User: The target is an integrase from Gammaproteobacteria: MKPLLLEIHRITNGYARKGGKDNRAQQQRRMLAFGEFCIAQGAHSLGQVGGKHVIRYYRSEPMAELSDRTREAHYYALKQLWKLAEKQGCPPKPFTAERRQLPKQNR

The starting nanobody is: QVQLVESGGGLVQAGDSLRLSCAASGRTFKDLWMGWFRQAPGKERERVASIFWLFSLTDYADSVKGRFTISRDNAKRTLYLQMNTLKPEDTAVYYCAAYDKSGKRYWGQGTQVTVSS

Backbone model:
Amino acid sequence: MKPLLLEIHRITNGYARKGGKDNRAQQQRRMLAFGEFCIAQGAHSLGQVGGKHVIRYYRSEPMAELSDRTREAHYYALKQLWKLAEKQGCPPKPFTAERRQLPKQNR
Amino acid sequence: QVQLVESGGGLVQAGDSLRLSCAASGRTFKDLWMGWFRQAPGKERERVASIFWLFSLTDYADSVKGRFTISRDNAKRTLYLQMNTLKPEDTAVYYCAAYDKSGKRYWGQGTQVTVSS
């Protein structure tokens, strides 16, 4: 497992195990999915992860194709990750649905 | 560098089930974000279902929730779409798509699904 994912696991396992809701385990999966994207962007630690990674994540084709509800669920996971990682402030909010109003071009 | 080949389409009646397959080659299968899209005649291509490459996180279009299930078999390097309770509105060409970690998208050639009344 790559170092960034180990770091995310380490700081989020207590959160994911606590409480009586499967929701926390699902949120951890969303945090880890974001972590994999950050690794592909060249990050090796949570200290190297910032708002630019969040913006790029939401602009990626897979994320841009998701429903607003699912994208919001990912955002709540990132908010919790910021809190657990003791980062300042909140991650940038996801962009609006305006991008989806433009005709999509096949690549 | 990624090649996708869909199969399993056909003509079925409303209420029937059908399973689509997408064979992937050219890359480590587990490293791909994958999804199914469909395009009906005269309409734009729309997303049906997605599965994230890590941790099997899934998402579905509202029109197919509860009826369709996306899954993958890493040993067979295959993505599946199980389509239950098919409706005439599901008639379309179904495309497999994959995204690498940099966000580049790859398409299959599509497989026709026709649902008659």

Advisor: All structures and binding effects discussed here are model predictions, not experimental findings.

User: Numbering each chain sequentially, take binder Phe29 to Ile in CDR1: keep or toss?

Advisor: Keep; predicted binding improves greatly, and this mutant becomes the parent. The starting design has no reliable pose, whereas this one settles onto the target. Ile29 makes no lasting contact, so the effect may be indirect, perhaps through loop shape.

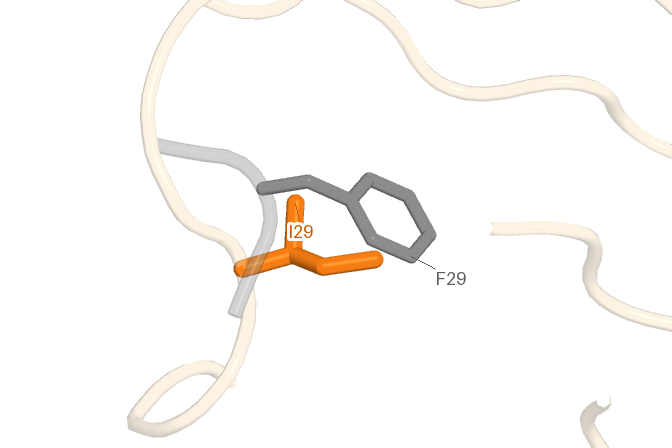
Binder Phe29 to Ile, with the old side chain gray and the new orange; target residues, blue in other close-ups, are too distant to appear. Each close-up shows one of several predicted models, with close polar atoms joined by dashes; the description keeps to bonds found in a majority of the models.

User: Would Asp31 to His with Trp33 to Arg, both in CDR1, tighten or loosen the grip?

Advisor: Loosen it sharply, the model predicts, leaving no dependable pose. The parent's Asp31 forms a salt bridge with target Lys2, though it also sits near the like-charged Glu36. Binder Trp33 rests against target Pro62, Met63, Leu66 and His74. Arginine probably suits that largely nonpolar patch poorly, but either substitution could be responsible.

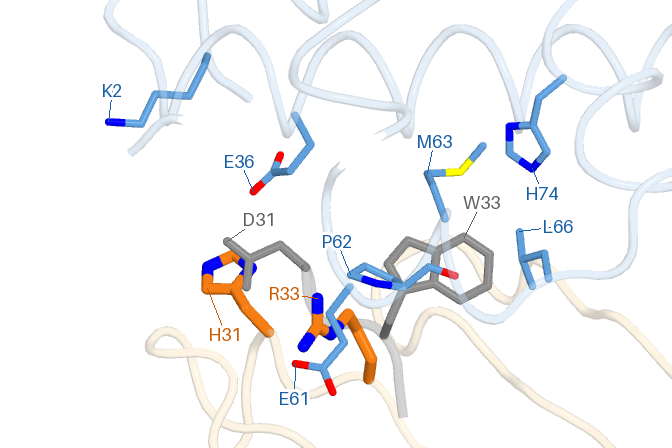
Trp33 to Arg and Asp31 to His, with target Lys2, Glu36, Pro62 and Leu66.

User: Is the CDR3 mutant Arg105 to Tyr a stronger binder than the parent?

Advisor: No, it is predicted to be far weaker, with no clear placement. Binder Arg105 forms salt bridges with target Glu61 and Glu65, which neutral tyrosine cannot do. Charge pairing likely matters here.

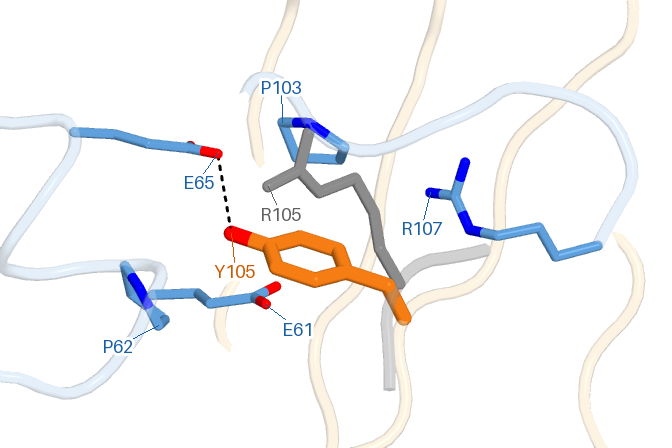
Arg105 to Tyr, with target Glu61, Pro62 and Glu65.

User: Might Phe52 to Ser with Phe55 to Arg, in CDR2, bind more poorly?

Advisor: Yes, much poorer binding is expected, and no convincing pose emerges. The parent's Phe52 lies against target Ala33 and Glu36, and its Phe55 against target Arg29, Leu32 and Ala33. Making both polar presumably strips nonpolar cover from this helix.

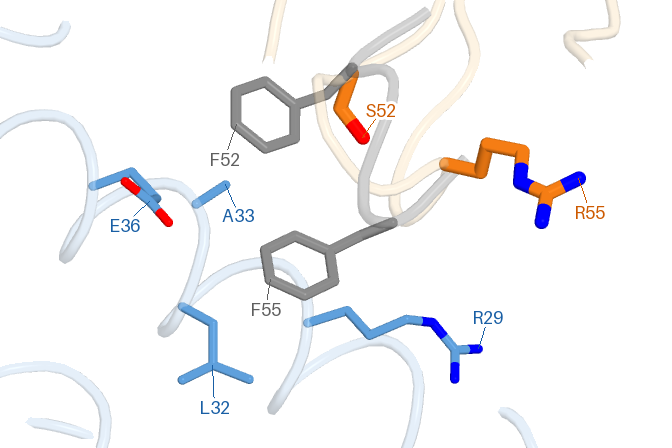
Phe55 to Arg and Phe52 to Ser, overlaid on the parent's pose, with target Arg29, Leu32, Ala33 and Glu36.

User: Rate Leu57 to Trp, in CDR2, for binding.

Advisor: Very harmful, by prediction. Binder Leu57 nestles against target Gln26, Arg29 and Arg30, whose side chains have nonpolar stems. The mutant has no settled pose, suggesting that tryptophan is too bulky there.

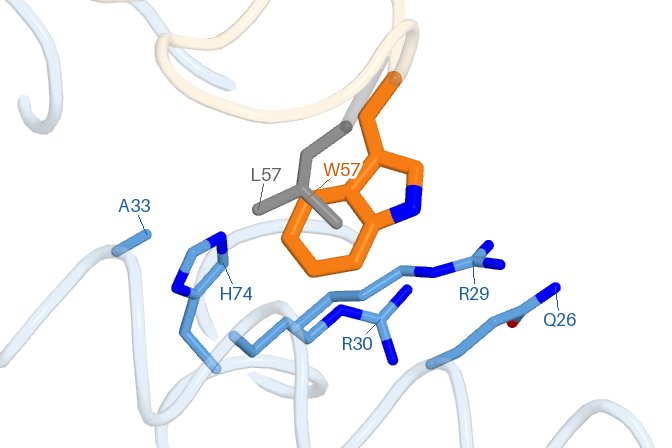
Leu57 to Trp, with target Gln26, Arg29 and Arg30.

User: Do Phe55 to Leu, Tyr99 to Phe and Arg105 to Lys together improve complementarity?

Advisor: No, predicted binding worsens greatly and the pose becomes uncertain. Leucine removes the ring lying against target Arg29, Leu32 and Ala33. The parent's Tyr99, in CDR3, touches target Glu61 and Pro62 and hydrogen-bonds to Glu65, and phenylalanine lacks its hydroxyl. Lysine keeps the charge of binder Arg105 but changes its reach. These effects cannot be separated.

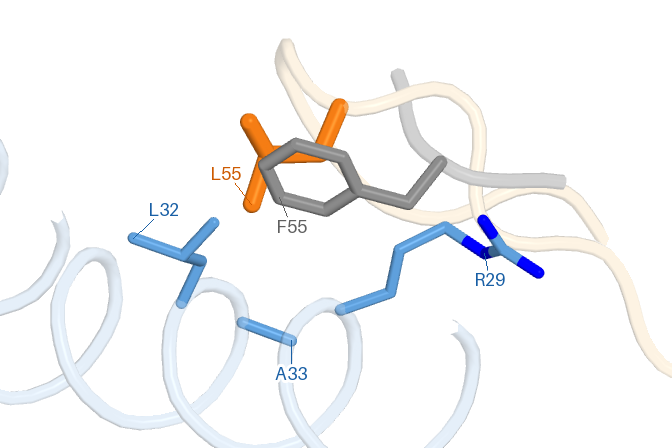
Phe55 to Leu, with target Arg29, Leu32 and Ala33.

User: Trp33 to Arg, Ser50 to Ile and Arg105 to Lys: keep or toss?

Advisor: Toss; computed binding is far worse, without a trustworthy pose. Binder Ser50, in CDR2, only grazes target Leu66, and isoleucine may crowd it. Arginine again puts charge at the nonpolar patch, while lysine may pair less well with target Glu61 and Glu65. Any of these could contribute.

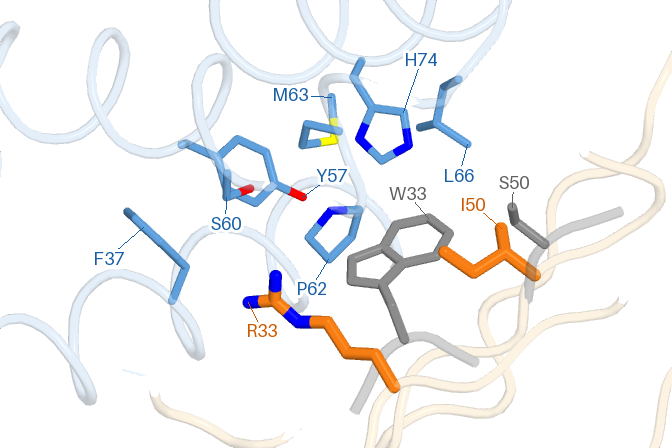
Trp33 to Arg and Ser50 to Ile, with target Pro62, Met63, Leu66 and His74.

User: Would Trp33 to Glu alone tighten or loosen the grip?

Advisor: Loosen it greatly in the model, which finds no reliable pose. With position 33 now isolated, the likely lesson is that target Pro62, Met63 and Leu66 favor a nonpolar partner over a charged one.

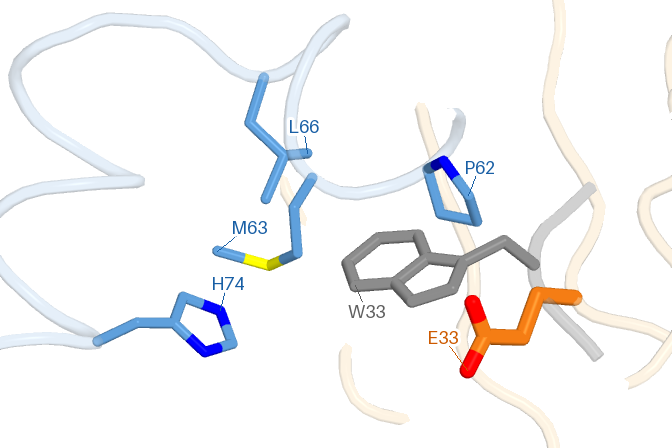
Trp33 to Glu, with target Pro62, Met63, Leu66 and His74.

User: Is the Leu57 to Glu mutant stronger than the parent?

Advisor: No, it is modelled as far weaker. Binder Glu57 trades leucine's packing for a hydrogen bond to target Gln26 and a salt bridge with Arg30. Elsewhere, binder Phe52 exchanges target Glu36 for Leu66 and His74, binder Trp33 loses target His74, and binder Lys101 pairs with target Glu36. The new polar contacts apparently cannot repay the lost packing and the cost of taking glutamate out of water.

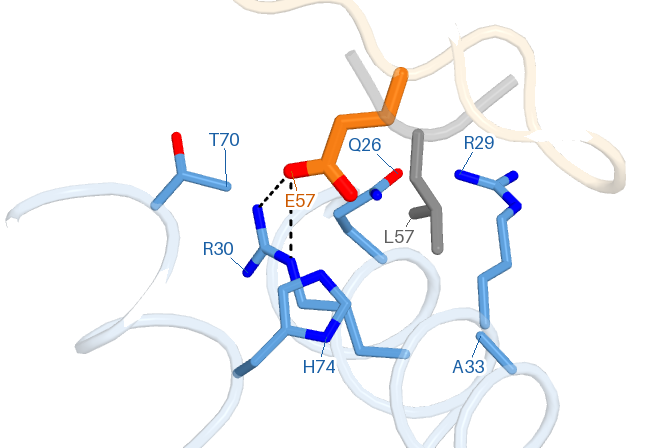
Leu57 to Glu, with target Gln26, Arg29 and Arg30.

User: Might Leu57 to Val bind more poorly?

Advisor: Yes, poorer binding is expected, though the drop is smaller than with tryptophan or glutamate. Binder Val57 still meets target Arg29 and Arg30 but no longer reaches Gln26. Leucine's length seems to matter alongside its nonpolar character.

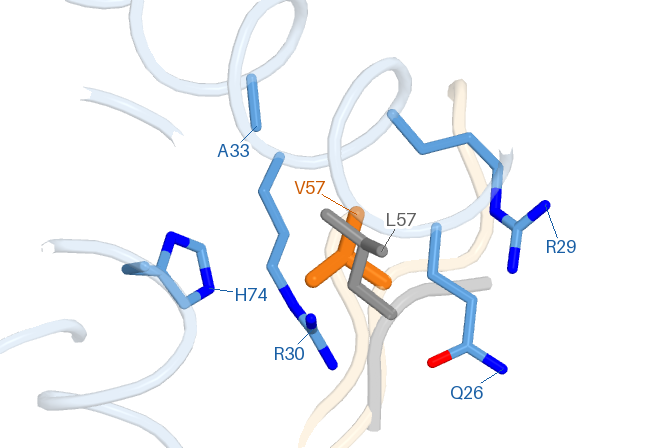
Leu57 to Val, with target Gln26, Arg29 and Arg30.

User: Rate Phe55 to Trp, Tyr99 to Phe and Gly103 to Asn together.

Advisor: Very harmful to predicted binding. Binder Trp55 touches target Leu32, Ala33 and Glu36 but misses Arg29. Binder Phe99 stays against target Glu61 and Pro62 but loses the hydrogen bond to Glu65. In CDR3, where glycine only brushes target Glu61, binder Asn103 contacts target Ser60 and Glu61 and hydrogen-bonds to the latter's backbone. Binder Trp33 and Phe52 also lose some packing. The missing hydroxyl is a plausible cost, but it is not tested alone.

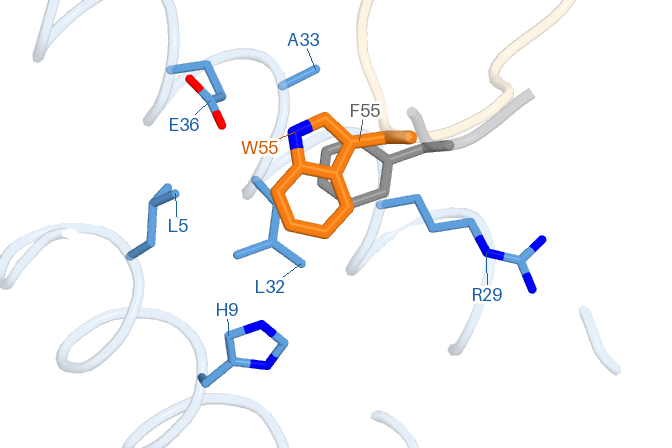
Phe55 to Trp, with target Arg29, Leu32, Ala33 and Glu36.

User: Do Leu54 to Arg, Phe55 to Trp and Lys101 to Phe improve complementarity?

Advisor: Yes, predicted binding improves, and this mutant becomes the parent. In CDR2, leucine only skims target Glu36, whereas binder Arg54 lies against it and forms a salt bridge. Binder Trp55 retains target Arg29, Leu32 and Ala33 and adds a hydrogen bond to Glu36, so tryptophan can fit here. In CDR3, Phe101 removes a positive charge near target Lys2 and meets target Phe37, Tyr57 and Pro62. Each looks helpful, but the credit belongs to the set.

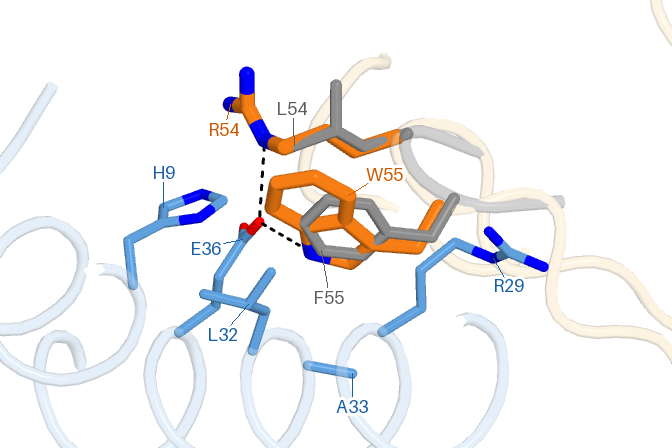
Phe55 to Trp and Leu54 to Arg, with target Arg29, Leu32, Ala33 and Glu36.

User: Asp59 to Gly with Phe101 to Val: keep or toss?

Advisor: Toss; modelled binding falls steeply and the pose shifts. The parent's Asp59, in CDR2, sits against target Leu66, Ser67 and Thr70, hydrogen-bonding to Ser67 and Thr70. Glycine keeps none of this. Binder Val101 touches target Ala40 instead of Phe37, Tyr57 and Pro62, and binder Trp33 loses target Leu66. Shrinking both side chains probably removes anchors.

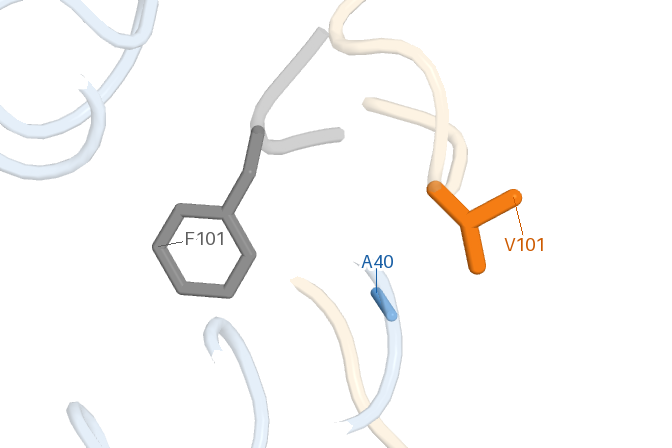
Phe101 to Val, with the parent overlaid on the mutant's pose, and target Ala40.

User: Would Asp31 to Gly with Trp33 to Leu tighten or loosen the grip?

Advisor: Tighten it, by prediction, making this the new parent. Binder Asp31 by now has only a glancing contact with target Glu36, and glycine has no steady one. Binder Leu33 preserves the packing against target Pro62 and Leu66, while binder Phe52 gains target Met63, Leu66 and His74, perhaps using room freed by tryptophan. Binder Phe52 and Arg54 both lose target Glu36, so the Arg54 salt bridge appears dispensable.

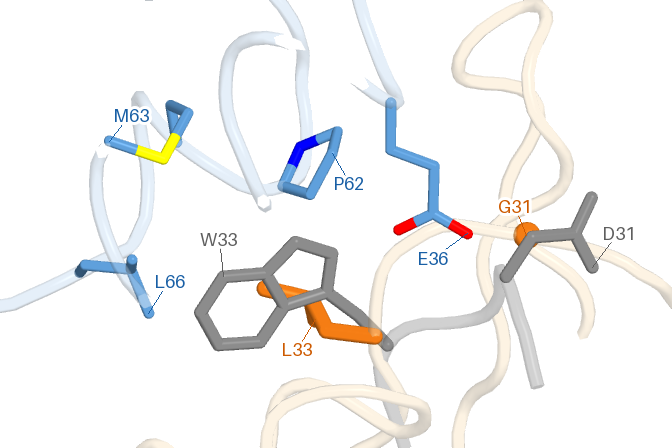
Trp33 to Leu and Asp31 to Gly, with target Glu36, Pro62, Met63 and Leu66.

User: Is the mutant with Leu32 to Arg and Asp59 to Ile stronger than the parent?

Advisor: No, it is predicted to be much weaker and cannot be placed reliably. Binder Leu32, in CDR1, leans on target Ala33 and Glu36, where arginine may fit poorly. Isoleucine cannot reproduce aspartate's side-chain hydrogen bonding around target Ser67 and Thr70. Either could explain the loss.

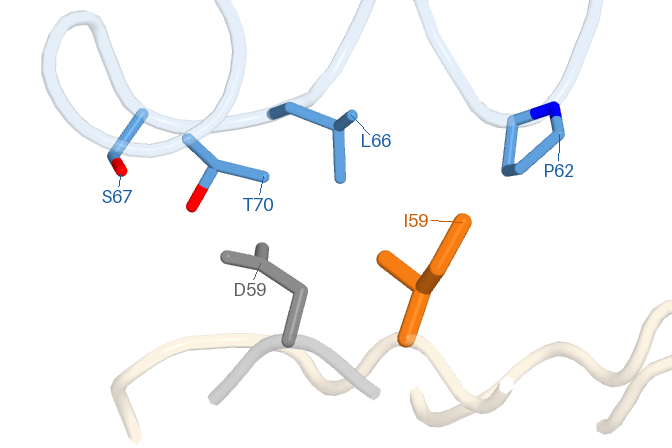
Asp59 to Ile, with target Leu66, Ser67 and Thr70.

User: Might Leu33 to Thr, Leu57 to Ser and Tyr99 to Arg together bind more poorly?

Advisor: Yes, far poorer binding is expected, with no well-defined pose. Smaller, polar side chains replace the leucines facing target Pro62 and Leu66 on one helix and Gln26, Arg29 and Arg30 on another. Arginine could complement target Glu61 and Glu65, but it sacrifices tyrosine's ring. Lost packing is a plausible common cause.

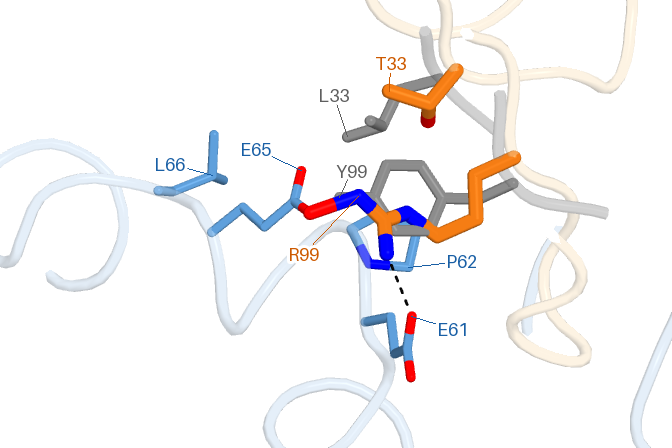
Tyr99 to Arg and Leu33 to Thr, with target Glu61, Pro62, Glu65 and Leu66.

User: Which design is best overall?

Advisor: The one carrying Phe29 to Ile, Asp31 to Gly, Trp33 to Leu, Leu54 to Arg, Phe55 to Trp and Lys101 to Phe. Its interface is confidently modelled, and its predicted binding far exceeds the starting design's.

Its sequence is: QVQLVESGGGLVQAGDSLRLSCAASGRTIKGLLMGWFRQAPGKERERVASIFWRWSLTDYADSVKGRFTISRDNAKRTLYLQMNTLKPEDTAVYYCAAYDFSGKRYWGQGTQVTVSS

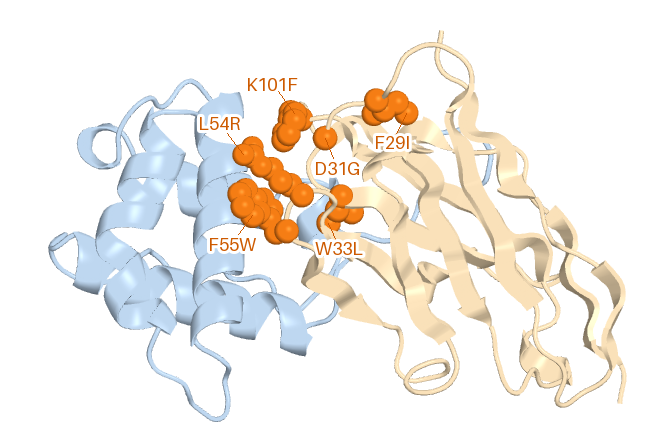
The final complex, with the target pale blue, the binder pale orange and the substituted side chains as orange spheres.

User: What does this target want from a binder?

Advisor: The predictions favor nonpolar cover on its helices. Along target Gln26 to Ala40, that means binder Leu32, aromatics at 55 and 101, and leucine at 57. Around target Pro62, Met63 and Leu66, it means a nonpolar residue at binder position 33 alongside Phe52.

They also favor specific polar partners: binder Asp59 for target Ser67 and Thr70, binder Tyr99 and framework Arg47 for target Glu65, and binder Arg105 for target Glu61 and Glu65. Binder Ile29 is favored despite lacking a steady contact.

The predictions argue against charge at binder position 33, against bulkier, shorter or charged residues at 57, and against losing arginine at 105. Replacing Asp59 or Tyr99 also looks risky, though that evidence comes only from combined substitutions. Above all, they discourage trading snug nonpolar packing for a salt bridge.